# A nanobody against an ArsR family regulator

The surface covered by the binder combines strands, loops and adjoining helix residues, with hydrophobic side chains lying among charged ones. It belongs to a DNA-binding ArsR family transcriptional regulator from Acidobacteriaceae. All structures and binding effects described here are predicted by computation, and none has been measured.

Target sequence: MPRSQQALSLTQVHLISRAIADETRFQILELIYRDGPMIVGSISGQLSVTAATTSHHVRELARADLISVTKDRQYRLLTGRHSTWRAYLSRLSNLAGDAPPSQDSLQIAVAEHTCISGLPC

Starting nanobody: QVQLVESGGGLVQAGGSLRLSCAASGFESPIIAMYWYRQAPGKEREWVAAILFLSGLKEYADSVKGRFTISRDNAKNTVYLQMNSLKPEDTAVYYCYVQSSGSYWGQGTQVTVSA

The two are predicted to dock like this:
């Protein structure tokens, strides 16, 4: 397993939780994670927020390691750090405990990535 | 006028390879970045790969890292997606997307990977 999929420290969990608490900042995160890499200017237009507001939120997301910022002359490309998000979810999942056994046994034994097709099973 | 022409799609068996092309023409403003997206039936369009034109920086979705390679030919203003070790879940319509002064989408090319 890549090291980025290890359990996050409590400090890292706190930083991420604070970063995603803002509604606008979470919308920015969703846009980057769902739609892939984008330049900062695209965010301002899509969400109807100022460039200053966008820059602030981008810095907070980058500080929490939820996104990467790559500079290319006057453009900043924003890329989602999915490994950070998965590690955060894993930490919260551990806090919540294992899934109830009866629900898992009743629903579907989803053999993701162990199926012949490669699609989630 | 701006044109994006995707080609290279088709039917291939699992484990096989395909190379997609996206030829861009008619741009009066510099191209900033070119992207590949894909959309499987009944699913939302998802990003696959991107290349920044100035630096040549390449980025990939986790689901395709190590299997797909994006590249470009500056002389022809063309971007390629080399798809290796194809899986049935890679079956989708693949779209070229260009960010310049505006945003431009191609018509898409079908990729079908049989088990």

Residues are numbered sequentially along each chain, without an antibody numbering scheme. Every swap is in the binder, and each variant is compared with the parent, the best design so far. The first parent has no reliably predicted binding orientation.

## CDR2 and neighboring loops

The first variant, Ala50Asn with Leu52Lys and Leu57Met in CDR2, is disfavored by the calculation. It makes the loop more polar, but neither design docks convincingly, so contacts cannot explain the result.

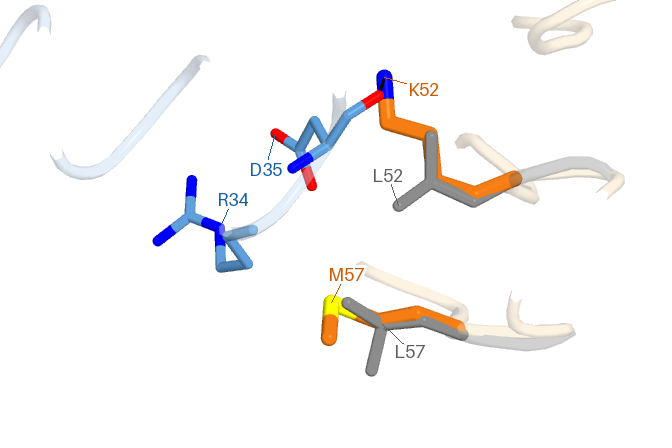
Leu52Lys and Leu57Met near target Arg34 and Asp35, with the old binder overlaid on the new pose and old side chains gray, new ones orange and target residues blue. Each close-up shows one of several predicted models, with close polar atoms joined by dashes; the text follows the consensus of the predictions, so the two can differ.

Tyr35Ser in CDR1 with Leu57Gly is disfavored. Both swaps remove bulk, though the placement remains too uncertain to identify a lost contact.

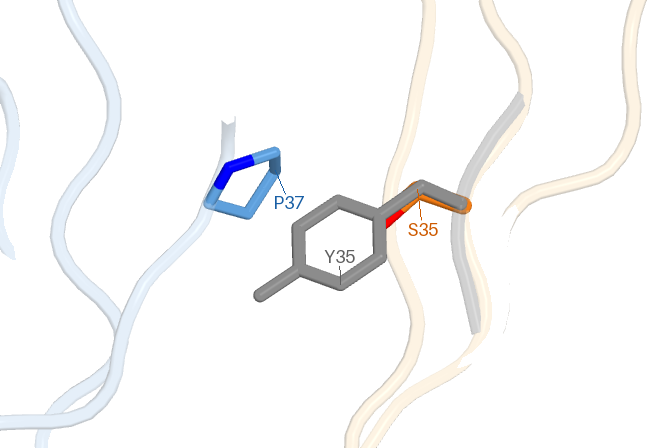
Tyr35Ser near target Pro37, with the old binder overlaid on the new pose.

The calculation is essentially indifferent to Leu54Gly with Gln99Asn, which shortens side chains in CDR2 and CDR3. No dependable pose emerges, and the parent stays.

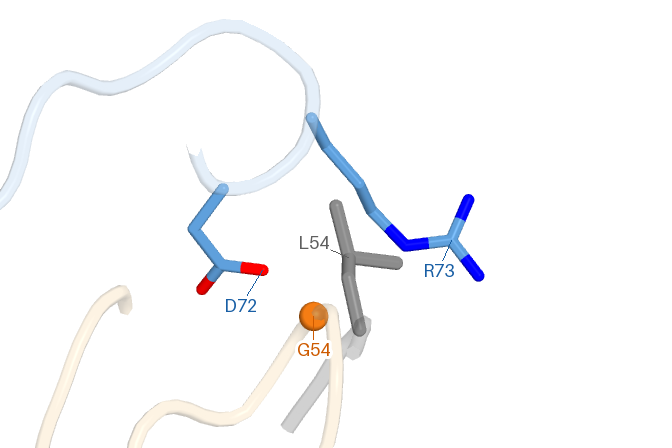
Leu54Gly near target Asp72 and Arg73.

Pairing Ile32Val in CDR1 with Leu57Phe is disfavored. One hydrophobic residue shrinks and another becomes aromatic, but without a settled orientation the cause is unclear.

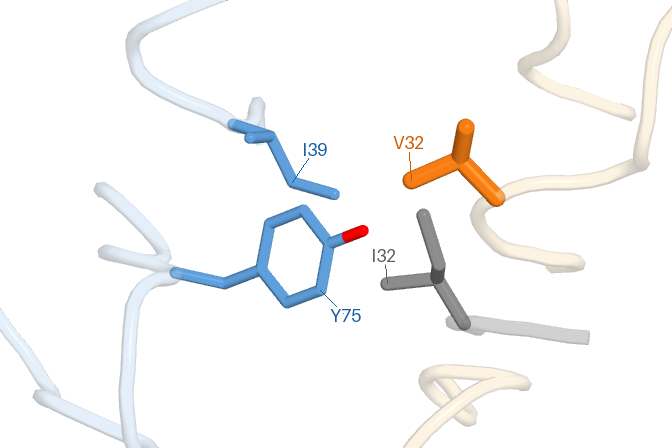
Ile32Val near target Ile39 and Tyr75.

## The CDR2 tip and CDR3

Phe53Met, Leu54Tyr and Gln99Tyr together are strongly favored by the calculation. A defined pose appears. Tyr54 lies against target Arg73, while Tyr99 rests on target Ile39 and Ser42 and hydrogen-bonds to the Ser42 backbone. Met53 makes no consistent contact. Tyrosine offers both a broad ring and a hydroxyl, which plausibly suits this mixed surface, although no swap can take the credit alone. This variant becomes the parent.

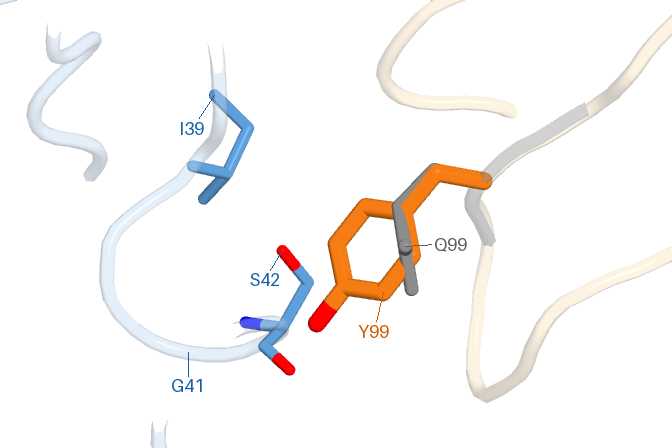
Gln99Tyr near target Ile39, Gly41 and Ser42, with the old binder overlaid on the new pose.

The calculation disfavors Leu52Met with Met53Gln. Met52 keeps leucine's contacts with target Asp72 and Leu77 and also reaches Ile39, while Gln53 only grazes Asp72. The backbones of binder residues 54 and 55 gain hydrogen bonds to that aspartate, but framework Trp47 loses its contact with target Asp35. Gains at CDR2 may therefore come at the framework's expense.

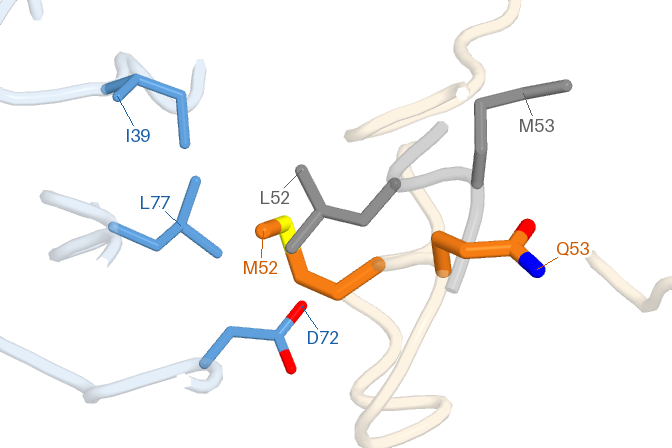
Leu52Met and Met53Gln near target Ile39, Asp72 and Leu77.

Leu52Ile with Tyr99Arg is strongly disfavored. The parent has Leu52 against target Asp72 and Leu77, and Tyr99 against target Ile39 and Ser42, whereas the variant has no reliable pose. Moving the branch point at 52 and replacing the ring at 99 with a flexible cation could each disturb the fit.

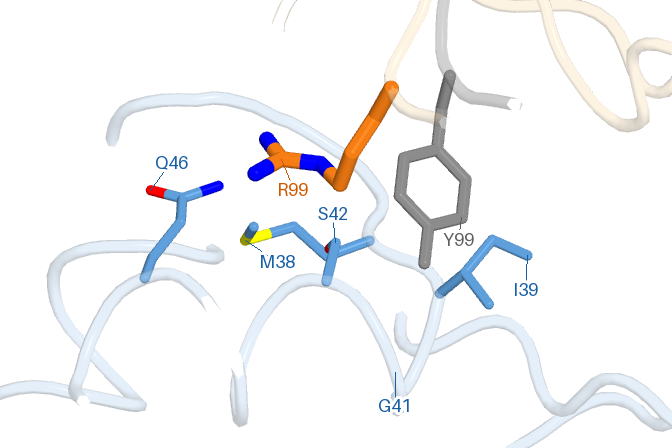
Tyr99Arg near target Ile39, Ser42 and Gln46, with the variant overlaid on the earlier design's pose.

Combining Tyr54Trp with Glu59Met in CDR2 is disfavored by the calculation. The larger ring at 54 leaves target Arg73 for Asp72 and Tyr75. Met59 keeps glutamate's contact with target Pro37 and adds Leu77, while binder Asp62 loses a salt bridge to target Arg86. The added hydrophobic contact apparently does not make up for what is lost.

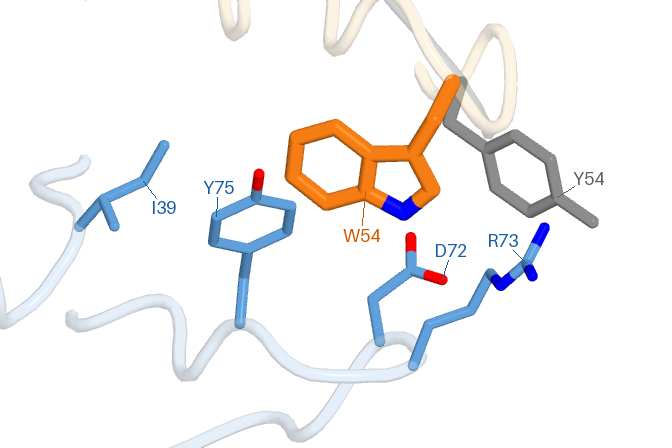
Tyr54Trp near target Asp72, Arg73 and Tyr75.

## CDR1 and CDR2 across the target strands

The calculation strongly disfavors Tyr35Ser, Leu52Ile and Leu57Glu in combination. In the parent, Tyr35 hydrogen-bonds to the backbone of target Pro37, Leu52 meets target Asp72 and Leu77, and Leu57 covers target Thr70. The variant no longer docks dependably. Serine is probably too short for that hydrogen bond, and Glu57 may be repelled by target Asp72.

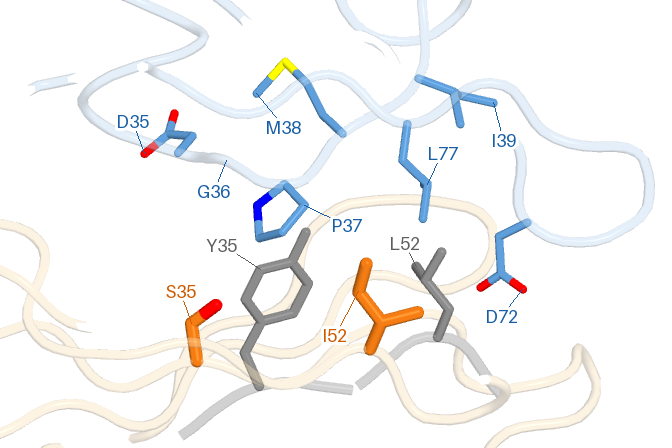
Leu52Ile and Tyr35Ser near target Pro37, Asp72 and Leu77.

Ala33Met in CDR1 with Leu57Arg is favored. Ala33 had no stable contact, but the longer methionine reaches target Leu77. Arg57 retains the contact with target Thr70 and also lies against Leu77. The pose shifts, separating Leu52 from target Leu77 and breaking the bridge between binder Asp62 and target Arg86. Covering the leucine with two long side chains may outweigh these losses. Both swaps carry into the new parent.

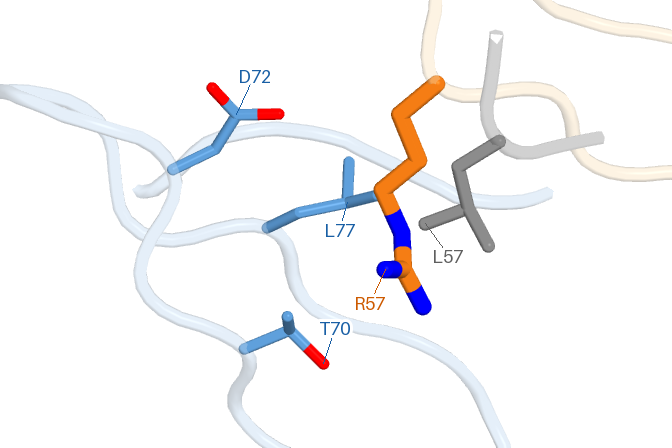
Leu57Arg near target Thr70, Asp72 and Leu77.

A variant carrying Met33Val and Tyr54Arg is disfavored by the calculation. Val33 touches target Ile39 in place of Leu77. Tyr54 both lay against and hydrogen-bonded to target Arg73; Arg54 forms a salt bridge with target Asp72 but brings positive charge close to Arg73. As the pose shifts, Leu52 regains target Leu77, while Arg57 leaves it and hydrogen-bonds to target Thr70. Charge repulsion and the shorter reach at 33 are both plausible costs.

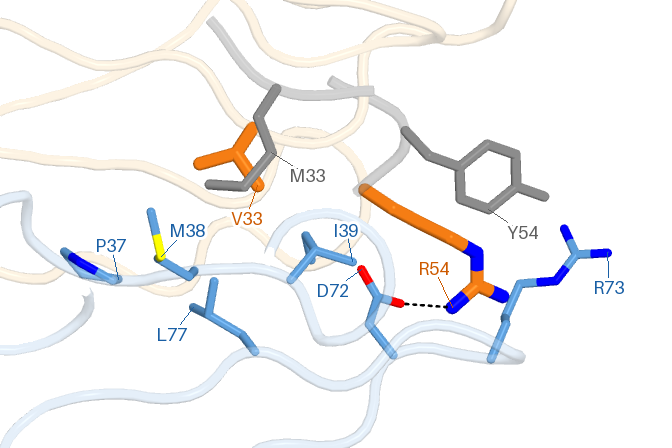
Tyr54Arg and Met33Val near target Ile39, Asp72, Arg73 and Leu77.

Leu52Ile with Tyr99Arg, now made on this parent, is disfavored. A pose survives this time, and Ile52 adds target Leu77 to its Asp72 contact. Arg99 gives up tyrosine's packing on target Ile39 and Ser42 for a salt bridge with target Asp35. An exposed ion pair may be worth less than the ring's packing, though these two swaps are never separated.

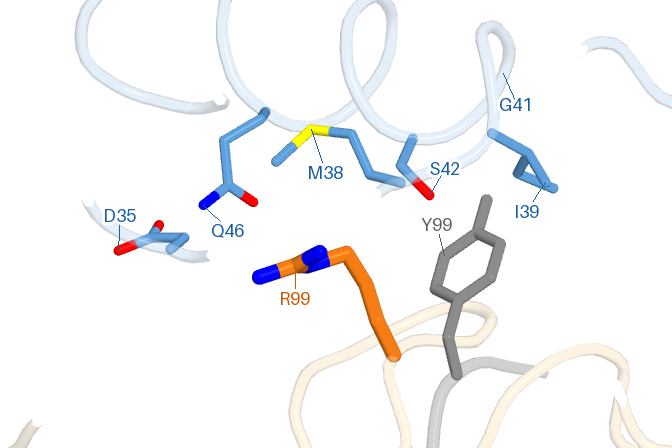
Tyr99Arg near target Asp35, Ile39 and Ser42.

The calculation also disfavors Tyr35Phe with Arg57Ile. Without its hydroxyl, residue 35 cannot hydrogen-bond to the backbone of target Pro37 and scarcely reaches that residue. Ile57 only brushes target Asp72 and Leu77, whereas arginine lay against Thr70 and Leu77. Both positions seem to need more than hydrophobic character.

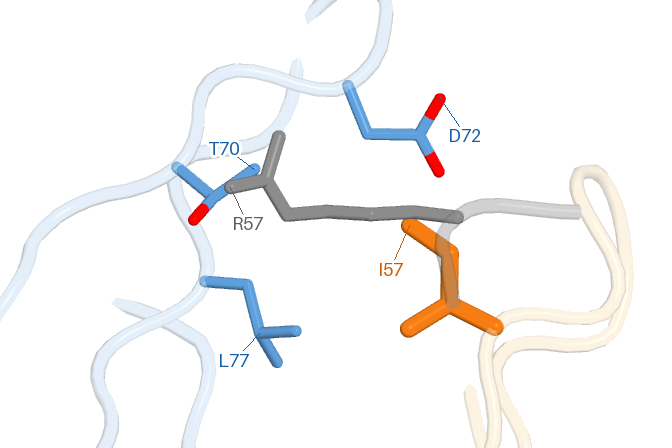
Arg57Ile near target Thr70, Asp72 and Leu77.

Two prolines, Leu52Pro and Glu59Pro, are strongly disfavored. The parent's Leu52 touches target Asp72 and its Glu59 touches target Pro37 and Thr79, but the variant has no trustworthy placement. Proline restricts the backbone and removes its hydrogen-bond donor, so it may distort the strands flanking the CDR2 tip.

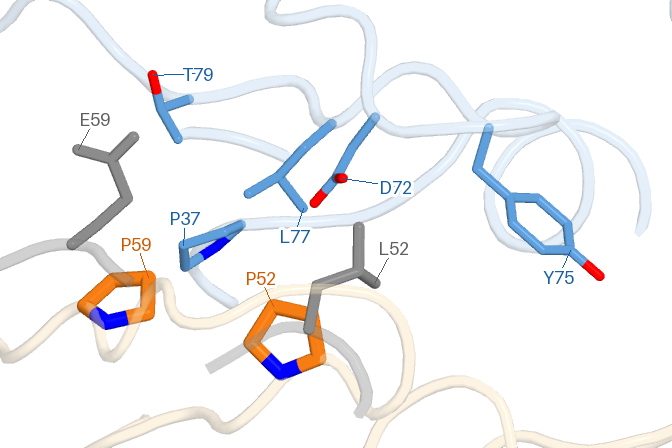
Glu59Pro and Leu52Pro near target Pro37, Asp72 and Thr79.

## The edges of the patch

Ser55Phe with Tyr99Trp is disfavored by the calculation. Phe55 exchanges serine's hydrogen bond to target Asp72 for packing against Asp72 and Arg73, and neighboring Tyr54 loses its hold on Arg73. Trp99 keeps target Ser42 but loses Ile39. The extra bulk appears to displace useful interactions.

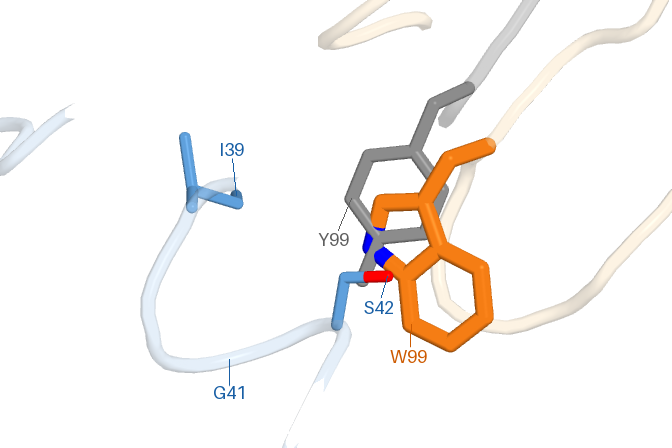
Tyr99Trp near target Ile39, Gly41 and Ser42.

Arg57Asp with Ser103Gly in CDR3 is disfavored. Arginine's contacts with target Thr70 and Leu77 vanish, and position 103 has no lasting contact in either design. The likelier cause is Asp57, which is short and shares the charge of nearby target Asp72.

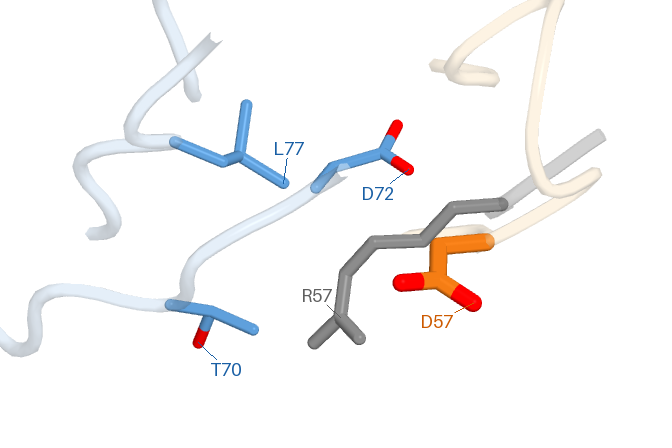
Arg57Asp near target Thr70, Asp72 and Leu77.

The calculation favors Tyr54Glu with Ser101Lys in CDR3. In place of tyrosine's packing and hydrogen bond at target Arg73, Glu54 forms a salt bridge with it and hydrogen-bonds to target Gln74. Position 101 makes no consistent contact before or after. Leu52 regains target Leu77, Ser55 settles against target Arg73, and Tyr99 loses target Ile39 but hydrogen-bonds to the backbone of target Gln46. Complementary charge at 54 is a reasonable explanation, though an indirect effect of Lys101 cannot be excluded. Both swaps are kept.

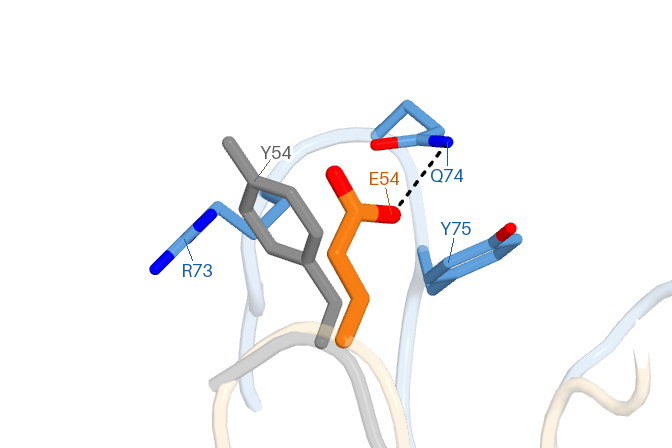
Tyr54Glu near target Arg73, Gln74 and Tyr75.

## The whole interface

This last variant is the best overall, strongly favored over the start and with a confidently predicted interface. Its net changes are Ala33Met, Phe53Met, Leu54Glu, Leu57Arg, Gln99Tyr and Ser101Lys.

Final nanobody: QVQLVESGGGLVQAGGSLRLSCAASGFESPIIMMYWYRQAPGKEREWVAAILMESGRKEYADSVKGRFTISRDNAKNTVYLQMNSLKPEDTAVYYCYVYSKGSYWGQGTQVTVSA

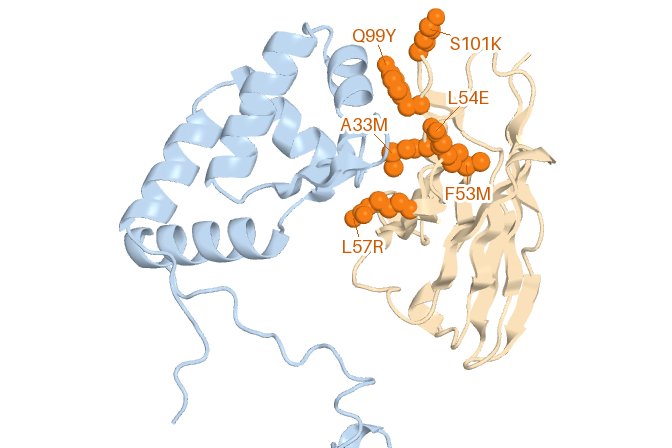
The final complex, with the target pale blue, the binder pale orange and side chains that differ from the start shown as orange spheres.

The predictions favor surrounding target Leu77 with binder Met33, Leu52, Arg57 and Glu59, whose carbon chains supply packing even when their tips are charged. Position 57 does best with a long, positive side chain near target Thr70 and Asp72. At the CDR2 tip, the preferred pairing is an acid at 54 for target Arg73 and Gln74, with a small hydrogen-bond donor at 55 for target Asp72.

Along the target loop from Asp35 to Ile39, the favored design uses tyrosines at binder positions 35 and 37 for backbone hydrogen bonds, with Trp47 and Ile32 adding packing. Tyr99 provides a ring and a hydrogen bond at the helix bearing target Ser42 and Gln46.

Since the swaps come in groups, the cautions are inferences. The predictions argue against positive charge at 54, acids at 57, losing the tyrosine at 35, extra bulk at 55, arginine or tryptophan at 99, and prolines at 52 and 59.